# Side-chain changes in a minibinder against a Xanthomonadaceae DUF3168 protein

The site on this DUF3168 domain-containing protein from Xanthomonadaceae posed a mixed chemical problem. Its strands and loops presented nonpolar side chains, scattered charges and exposed backbone, so a binder had to cover greasy surface while giving buried polar groups a partner. The starting design, an 89-residue minibinder, met the site with its second and third helices. All structures and binding effects described here were predicted by computation, and none was measured.

Target sequence: MGGAPMNSPRATLLSSVEAVLTQITTAAGYLTDVGRTFTREPAPVLGETTDACITVIWTRQERATIAALTHTHRLTTFQVIAKVPVSFSDAQARLDAITTDIETAMNAKQAQFPVGFHCPQYQTAEPLIPPQHTVGWIGVCLTYISHIPIHHPAPSSTEHQP

Starting binder: MSAREARRQLRRLRRQYRRLRRRARSRGQAFLAFWLALEIRGGERAYREYRAATRAGDRRARRLWRRKVHVNRRDAQAFARALARELAS

Backbone model:
């Protein structure tokens, strides 16, 4: 396909978060390499040799909670979700390290988010123990919120001479 | 089980999800409903990728995405059963 259509602000937010999360590698000074297994699958399936995976989804958009922003922004809720195999004897410690790395990466410089996109704010981290051992993984869900534009900010325009 | 049958089961699970989510009251029940919805979404995406891999003749990707549909369906079923059990208590 030729160039993709302009992404929605929600898609732009998720792509920006993806760029933050894919930086999570031990070579970059993090505790884990979970960024190497980033996927856009909403409920990623661990591969047979994969020791973790991570994804991001948005789940809610609502009226801005800051009066000055009600006409320009919406409060957007998104989750960062990671899974590790339950078979690892240290699976909980691995999830904790991944959670720490997500928190570290998401506190990264505000310049990683486009103009007009507020830096995401941490809300919760909730561990998930699946109801059946046969599911084979344990997970964590971190919830963030961000005020993002209703419309993309207009790029600087350059008038062409007639 | 074929990828098509797994997708049909995911569709049944989505109907069950819609019924169960309206009854979720506690934070724990809401979380189970959230994960169930996520597994269904993942399975539906995996099925689309399976179809695309089939059209492209990519046998390795087709096999991979078929496996993912089955795993998402299995996990969705586990969360649906857990949510139904919580709502019955």
């Amino acid at each position: 396909m030729g160039g993709a259509p302009m992404n929605s602000p929600r898609a732009t937010l998720l792509s920006s978060v993806e760029a933050v999360l894919t930086q999570i590698t031990t070579a970059a000074g993090y505790l884990t390499d979970v960024g190497r297994t980033f996927t856009r699958e909403p409920a990623p399936v661990l591969g047979e040799t994969t020791d973790a995976c991570i994804t991001v989804i948005w789940t809610r958009q609502e009226r801005a909670t800051i009066a000055a922003l009600t006409h320009t922004h919406r409060l957007t809720t998104f989750q960062v979700i990671a899974k590790v195999p339950v078979s690892f004897s240290d699976a909980q410690a691995r999830l904790d390290a991944i959670t720490t790395d997500i928190e570290t990466a998401m506190n990264a410089k505000q310049a990683q988010f486009p103009v007009g996109f507020h830096c995401p704010q941490y809300q919760t981290a909730e561990p998930l123990i699946p109801p059946q051992h046969t599911v084979g993984w344990i997970g964590v869900c971190l919830t963030y919120i961000s005020h993002i534009p209703i419309h993309h900010p207009a790029p600087s325009s350059t008038e062409h001479q007639p | 089980m074929s990828a098509r049958e797994a997708r049909r089961q995911l569709r049944r699970l989505r109907r069950q999800y819609r019924r169960l989510r309206r009854r979720a009251r506690s934070r724990g029940q809401a979380f189970l409903a959230f994960w169930l919805a996520l597994e269904i979404r993942g399975g539906e995406r995996a099925y689309r990728e399976y179809r695309a891999a089939t059209r492209a003749g990519d046998r390795r990707a087709r096999r991979l995405w078929r496996r993912k549909v089955h795993v998402n369906r299995r996990d969705a079923q586990a969360f649906a059963r857990a949510l139904a059990r919580e709502l019955a208590s």

Each mutant was made from the running best and compared with it. All changes were in the binder, and target residues are identified as such.

## 1. Leu38Ala, Arg45Thr and Asn72Phe

In helix 2, Leu38 lay against target Pro42, Ala43 and Ile57, while Arg45 hydrogen-bonded to the backbone of target Arg40 and touched target Glu41. In helix 3, Asn72 hydrogen-bonded to the backbone of target Ala43. Replacing all three was predicted to destabilize the complex severely, and the starting design was retained. No reliable binding arrangement emerged. Lost packing and lost hydrogen bonds may both have contributed, but the individual effects could not be separated.

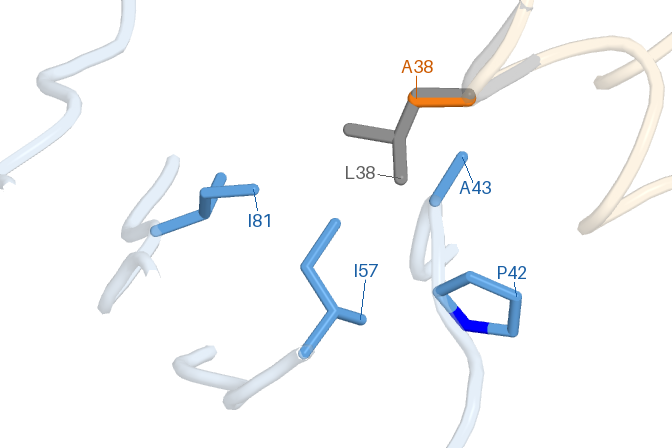
Leu38Ala near target Pro42, Ala43, Ile57 and Ile81, with the mutant laid onto the earlier pose (in close-ups, the old side chain is gray, the new one orange and target residues blue). Throughout, dashed lines are the polar contacts of just the one model drawn; some don't hold up in repeat predictions, and the text doesn't count them.

## 2. Asn72Asp

This change put a carboxylate in place of the amide that bonded to the backbone of target Ala43. Predicted affinity decreased sharply, and the mutant was discarded. Asp72 only grazed target Ala43 and Val45. Binder Arg45 and Arg67 also lost their hydrogen bonds to the target backbone, although new polar contacts formed elsewhere. Aspartate resembles asparagine in shape but cannot donate a hydrogen bond, and its charge probably suited this loop poorly.

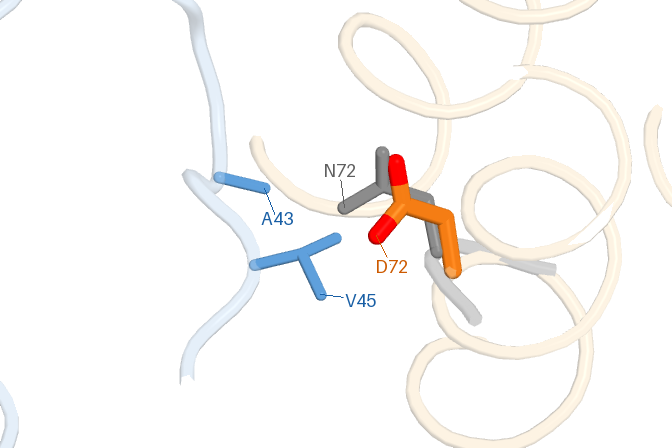
Asn72Asp with target Ala43 and Val45.

## 3. Lys68His

Lys68, in helix 3, formed a salt bridge with target Glu41 and rested against both that residue and target Val45. Histidine was predicted to stabilize the complex, and this mutant became the running best. His68 hydrogen-bonded to target Glu41 and kept the contact with target Val45, while binder Phe79 lost touch with target Pro130. The ring may have served both neighbors with less loss of flexibility than a long lysine chain.

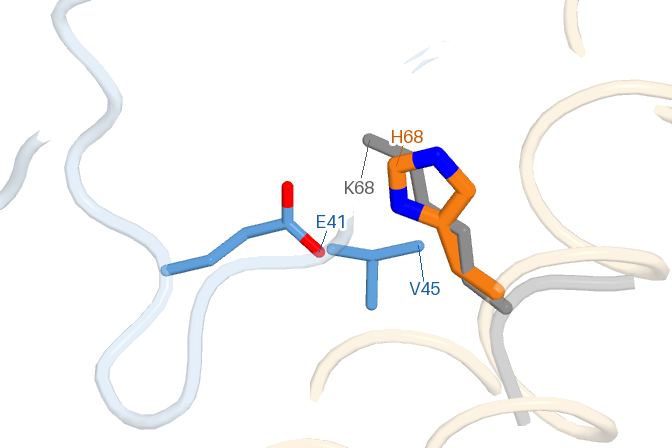
Lys68His with target Glu41 and Val45.

## 4. Phe79Gln

The ring of Phe79, in helix 3, lay against target Pro131 and Trp137. With glutamine there, predicted affinity fell steeply, so Phe79 stayed. The mutant could not be placed on the target with confidence. A flexible polar amide was probably a poor substitute for an aromatic face on this nonpolar patch.

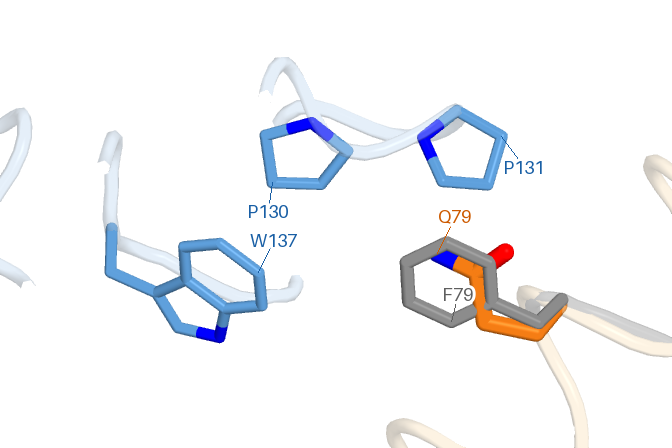
Phe79Gln near target Pro130, Pro131 and Trp137, with the mutant laid onto the earlier pose.

## 5. Ala78Tyr

Ala78, in helix 3, made only glancing contact with target Pro131, Gln132 and Val135. Tyrosine was predicted to destabilize the complex greatly and was not kept. The binder shifted on the target, Tyr78 found no consistent partner, and binder Arg67 lost its hydrogen bond to the backbone of target Leu46. The shift suggested that the original arrangement had no room for a large ring here.

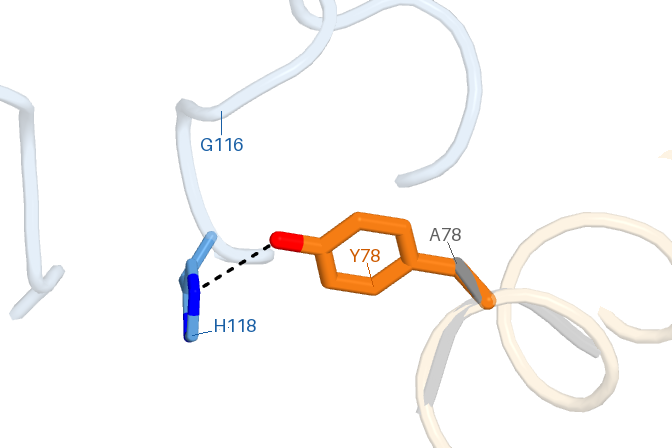
Ala78Tyr with target Gly116 and His118, the old binder being laid onto the new pose.

## 6. Asn72Tyr

An aromatic side chain replaced the asparagine that hydrogen-bonded to the backbone of target Ala43. A large decrease in predicted affinity followed, leaving the running best unchanged. Tyr72 still bonded to that backbone and also leaned on target Ala43 and Val45, but binder Leu38 and Glu39 lost contact with target Ala43. The bulkier residue may have nudged the loop away from helix 2. Keeping the hydrogen bond was evidently not enough.

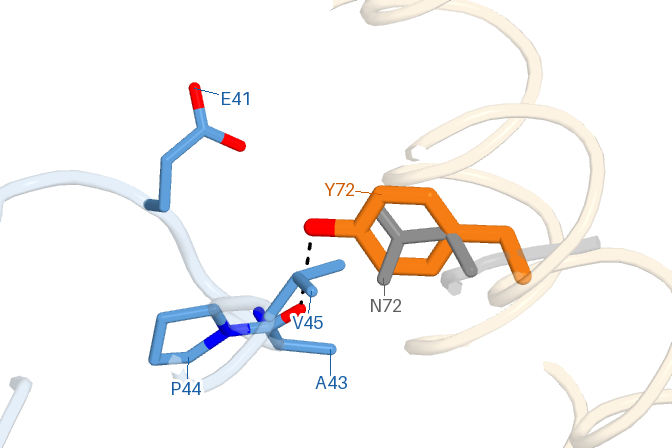
Asn72Tyr with target Glu41, Ala43, Pro44 and Val45.

## 7. Leu38Tyr

Leu38 sat among target Pro42, Ala43 and Ile57. Enlarging it to tyrosine was predicted to destabilize the complex strongly, and leucine was retained. Tyr38 kept those partners and reached target Ile81 and Lys83, while binder Glu39 parted from target Ala43 and binder Arg45 from target Arg40. The wider reach may have reflected crowding, with an added cost for burying a hydroxyl group.

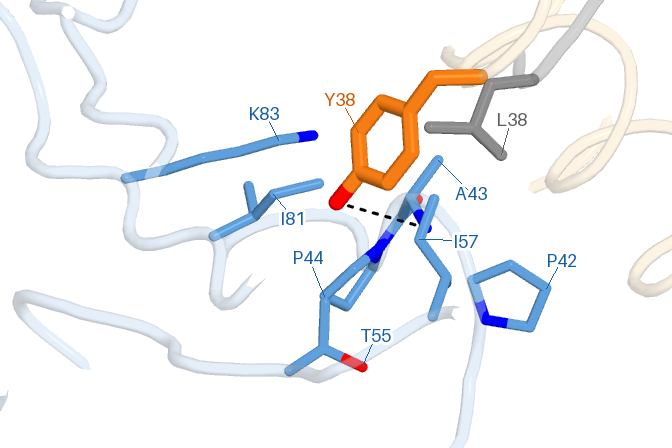
Leu38Tyr with target Pro42, Ala43, Ile57, Ile81 and Lys83 among the residues drawn.

## 8. His68Asn

His68 hydrogen-bonded to target Glu41 and touched target Val45. Predicted affinity decreased with asparagine, so histidine remained. Asn68 kept the valine contact but lost the bond to target Glu41, which paired with binder Arg45 instead. Both lysine and histidine had engaged this glutamate, and asparagine was perhaps too short to do so.

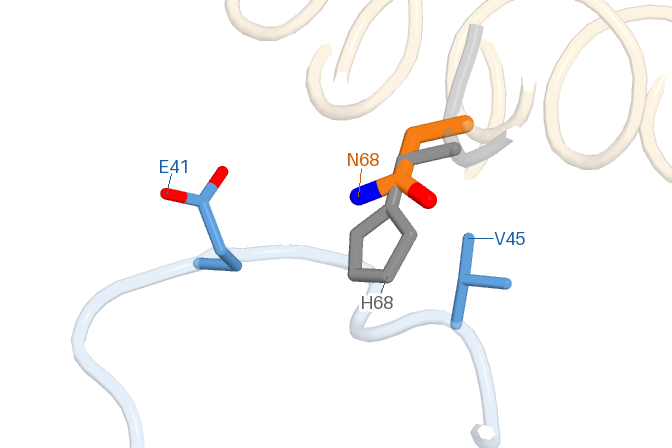
His68Asn with target Glu41 and Val45.

## 9. Leu38Phe

Phenylalanine replaced the leucine that contacted target Pro42, Ala43 and Ile57. The change was predicted to destabilize the complex, though less than tyrosine had, and it was dropped. Phe38 added target Ile81 to its partners, but binder Glu39 and Arg45 lost the same contacts as in the tyrosine mutant. Together, the two mutants suggested that a rigid ring fitted less well than branched leucine, and that the hydroxyl worsened the fit.

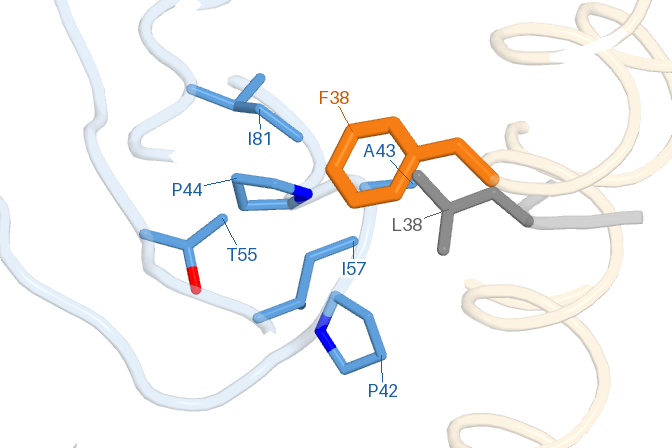
Leu38Phe with target Pro42, Ala43, Ile57 and Ile81 among the residues drawn.

## 10. Asp75Tyr

Asp75, in helix 3, touched target Val135 and hydrogen-bonded to target Trp137. Tyrosine brought a large drop in predicted affinity and was not carried forward. Tyr75 lay against both residues but made no hydrogen bond. The tryptophan probably needed a well-placed acceptor, for which aromatic contact did not compensate.

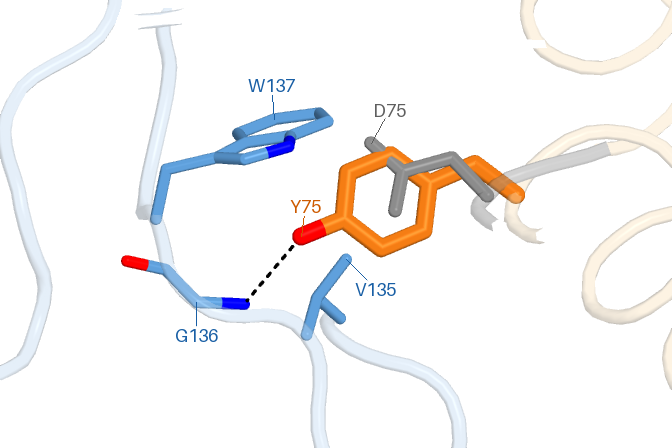
Asp75Tyr with target Val135, Gly136 and Trp137.

## 11. Asn72Ser

Here the residue bonded to the backbone of target Ala43 was shortened to serine. The complex was predicted to be greatly destabilized, and Asn72 was again retained. Ser72 lost the bond and merely brushed target Val45, and binder His68 lost its bond to target Glu41. Across aspartate, tyrosine and serine, the results implied that the position required a hydrogen-bond donor of about asparagine's size.

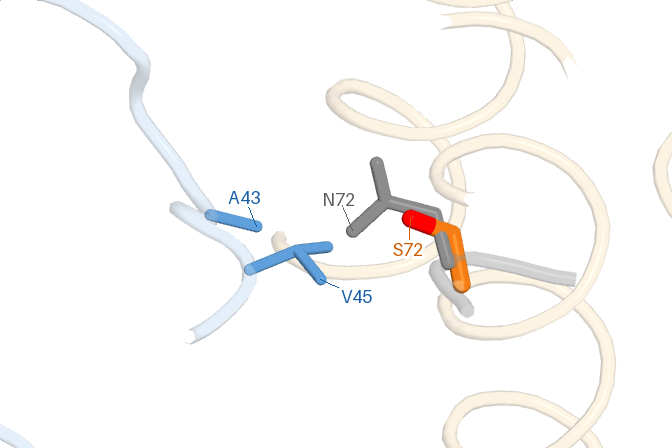
Asn72Ser with target Ala43 and Val45.

## 12. Arg41Trp

Binder Arg41, in helix 2, rested on target Pro42 without forming a salt bridge. Predicted affinity increased with tryptophan, and the mutant became the running best, carrying His68 with it. Trp41 kept the proline contact and extended to target Ile57, although binder Phe79 lost contact with target Pro131. The broad indole ring probably covered this nonpolar surface better than a charged, flexible chain.

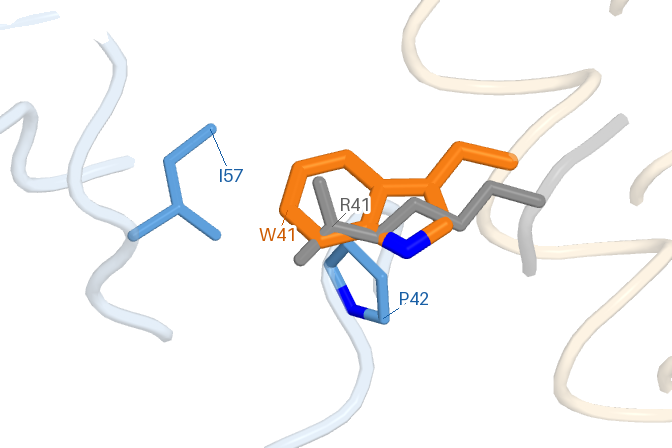
Arg41Trp with target Pro42 and Ile57.

## 13. Phe31Gln, Leu36Phe and Arg45Trp

All three positions lay in helix 2. Phe31 contacted target Glu126, Leu128 and Cys141, and Leu36 had no consistent target partner. Binder Arg45 hydrogen-bonded to the backbone of target Arg40 and touched target Pro42. The combination was predicted to stabilize the complex, and all three changes entered the running best.

Gln31 hydrogen-bonded to the backbone of target Pro127 while still touching target Leu128. Trp45 gave up the arginine's hydrogen bond but spread across target Arg40, Glu41 and Pro42, and Phe36 remained without a steady contact. The new bond to the strand or the broader cover of the loop could have explained the gain, but no mutant isolated either.

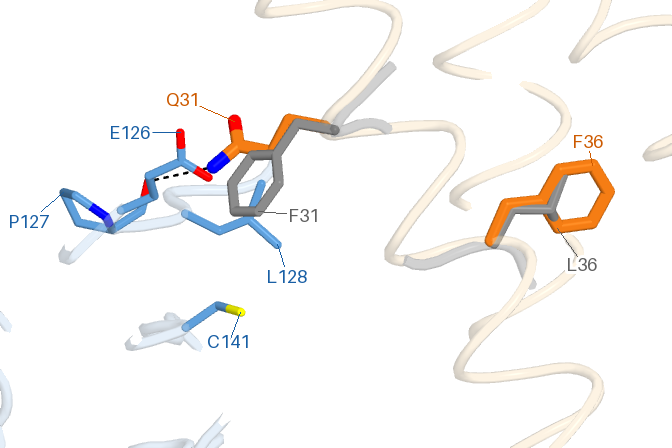
Phe31Gln and Leu36Phe with target Glu126, Pro127, Leu128 and Cys141.

## 14. Arg74Lys

Arg74, in helix 3, by now only skimmed target Val135. Predicted affinity was essentially unchanged with lysine, and the running best kept arginine. Lys74 had no lasting target contact. The swap preserved the charge at a position that apparently contributed little.

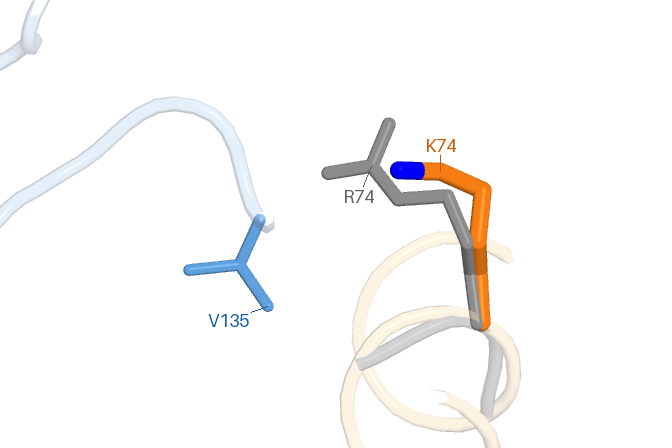
Arg74Lys with target Val135.

## 15. Gln31Trp, Trp41Arg and Gly42Ile

Gln31 bonded to the backbone of target Pro127 and touched target Leu128, and Trp41 covered target Pro42 and Ile57. Binder Gly42, also in helix 2, lightly touched target Pro42 and Ala43. Together the changes were predicted to destabilize the complex severely, and none was kept. No dependable arrangement was obtained. Restoring Arg41 undid an earlier gain, Trp31 removed the bonding amide, and Ile42 may have crowded the loop, but their shares of the loss were unresolved.

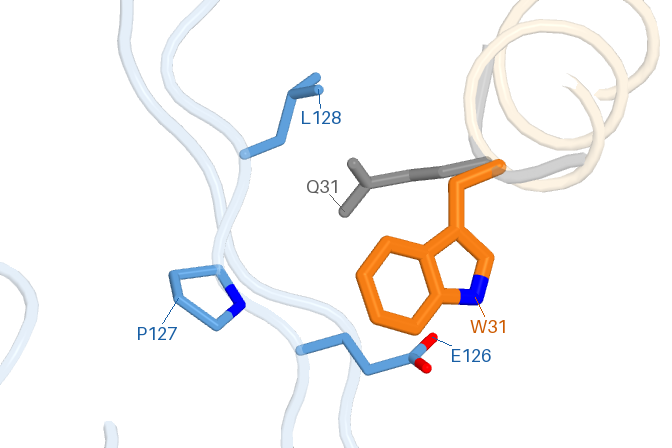
Gln31Trp near target Glu126, Pro127 and Leu128, with the mutant laid onto the earlier pose.

## 16. Arg27Lys

Arg27, in helix 2, had begun in a salt bridge with target Glu126 but now made only faint contact with it. Lysine was predicted to leave the stability of the complex about the same, so arginine stayed. Lys27 had no steady partner, while binder Arg74 regained its starting hydrogen bond to the backbone of target Val135. Position 27 seemed peripheral in this design.

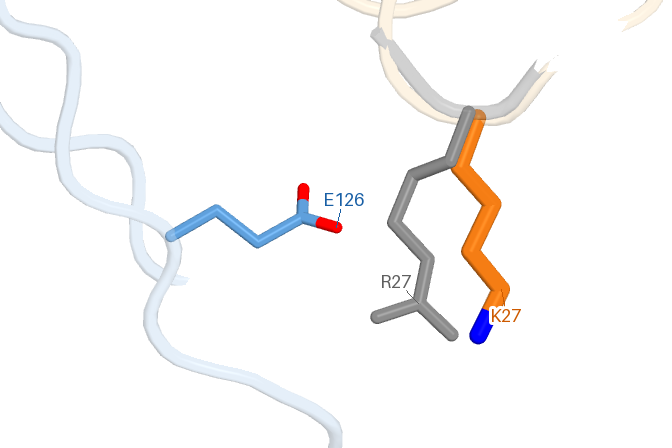
Arg27Lys with target Glu126.

## The final design

The best design overall was mutant 13, which carried Phe31Gln, Leu36Phe, Arg41Trp, Arg45Trp and Lys68His. Its predicted affinity was far higher than that of the starting design, and its interface was modelled with confidence.

Final binder: MSAREARRQLRRLRRQYRRLRRRARSRGQAQLAFWFALEIWGGEWAYREYRAATRAGDRRARRLWRRHVHVNRRDAQAFARALARELAS

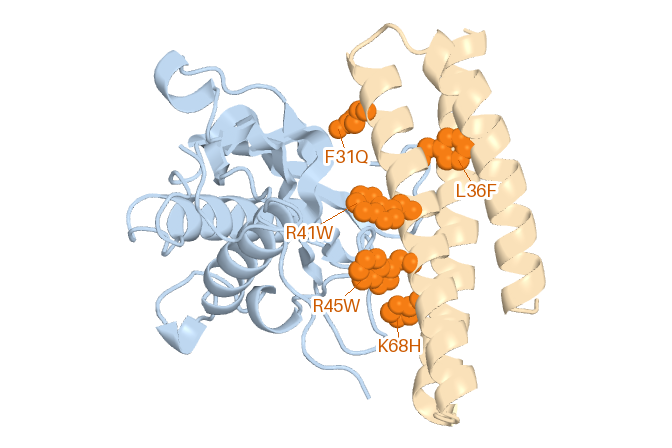
The final complex, with the target in pale blue, the binder in pale orange and side chains that differ from the start as orange spheres.

## What the predictions favored at this site

Along helix 2, the predictions favored nonpolar cover matched to the available space. Leucine was preferred to aromatic residues at binder position 38, which in the final design faced target Pro42, Ala43 and Ile81, whereas tryptophan suited position 41, over target Pro42 and Ile57. Gln31 and Trp45 were supported only as part of a combination with Phe36. Binder Phe34 and Trp35 covered the target's strands and Glu39 paired with target Lys83, but these were never varied.

Along helix 3, the predictions favored precisely placed polar groups: histidine at 68 for target Glu41, asparagine at 72 for the backbone of target Ala43, and aspartate at 75 for target Trp137. They also favored a small residue at 78 and an aromatic ring at 79, which finally lay against target Leu128, Val135 and Trp137. Arginine and lysine were about equivalent at 27 and 74.

The changes to avoid, by these predictions, were rings at 38, 75 or 78, a polar replacement for Phe79, a shorter side chain at 68, and a charged, smaller or bulkier substitute for Asn72. Added bulk helped where it appeared to cover open nonpolar surface, and was disfavored where it replaced a residue that already fitted closely.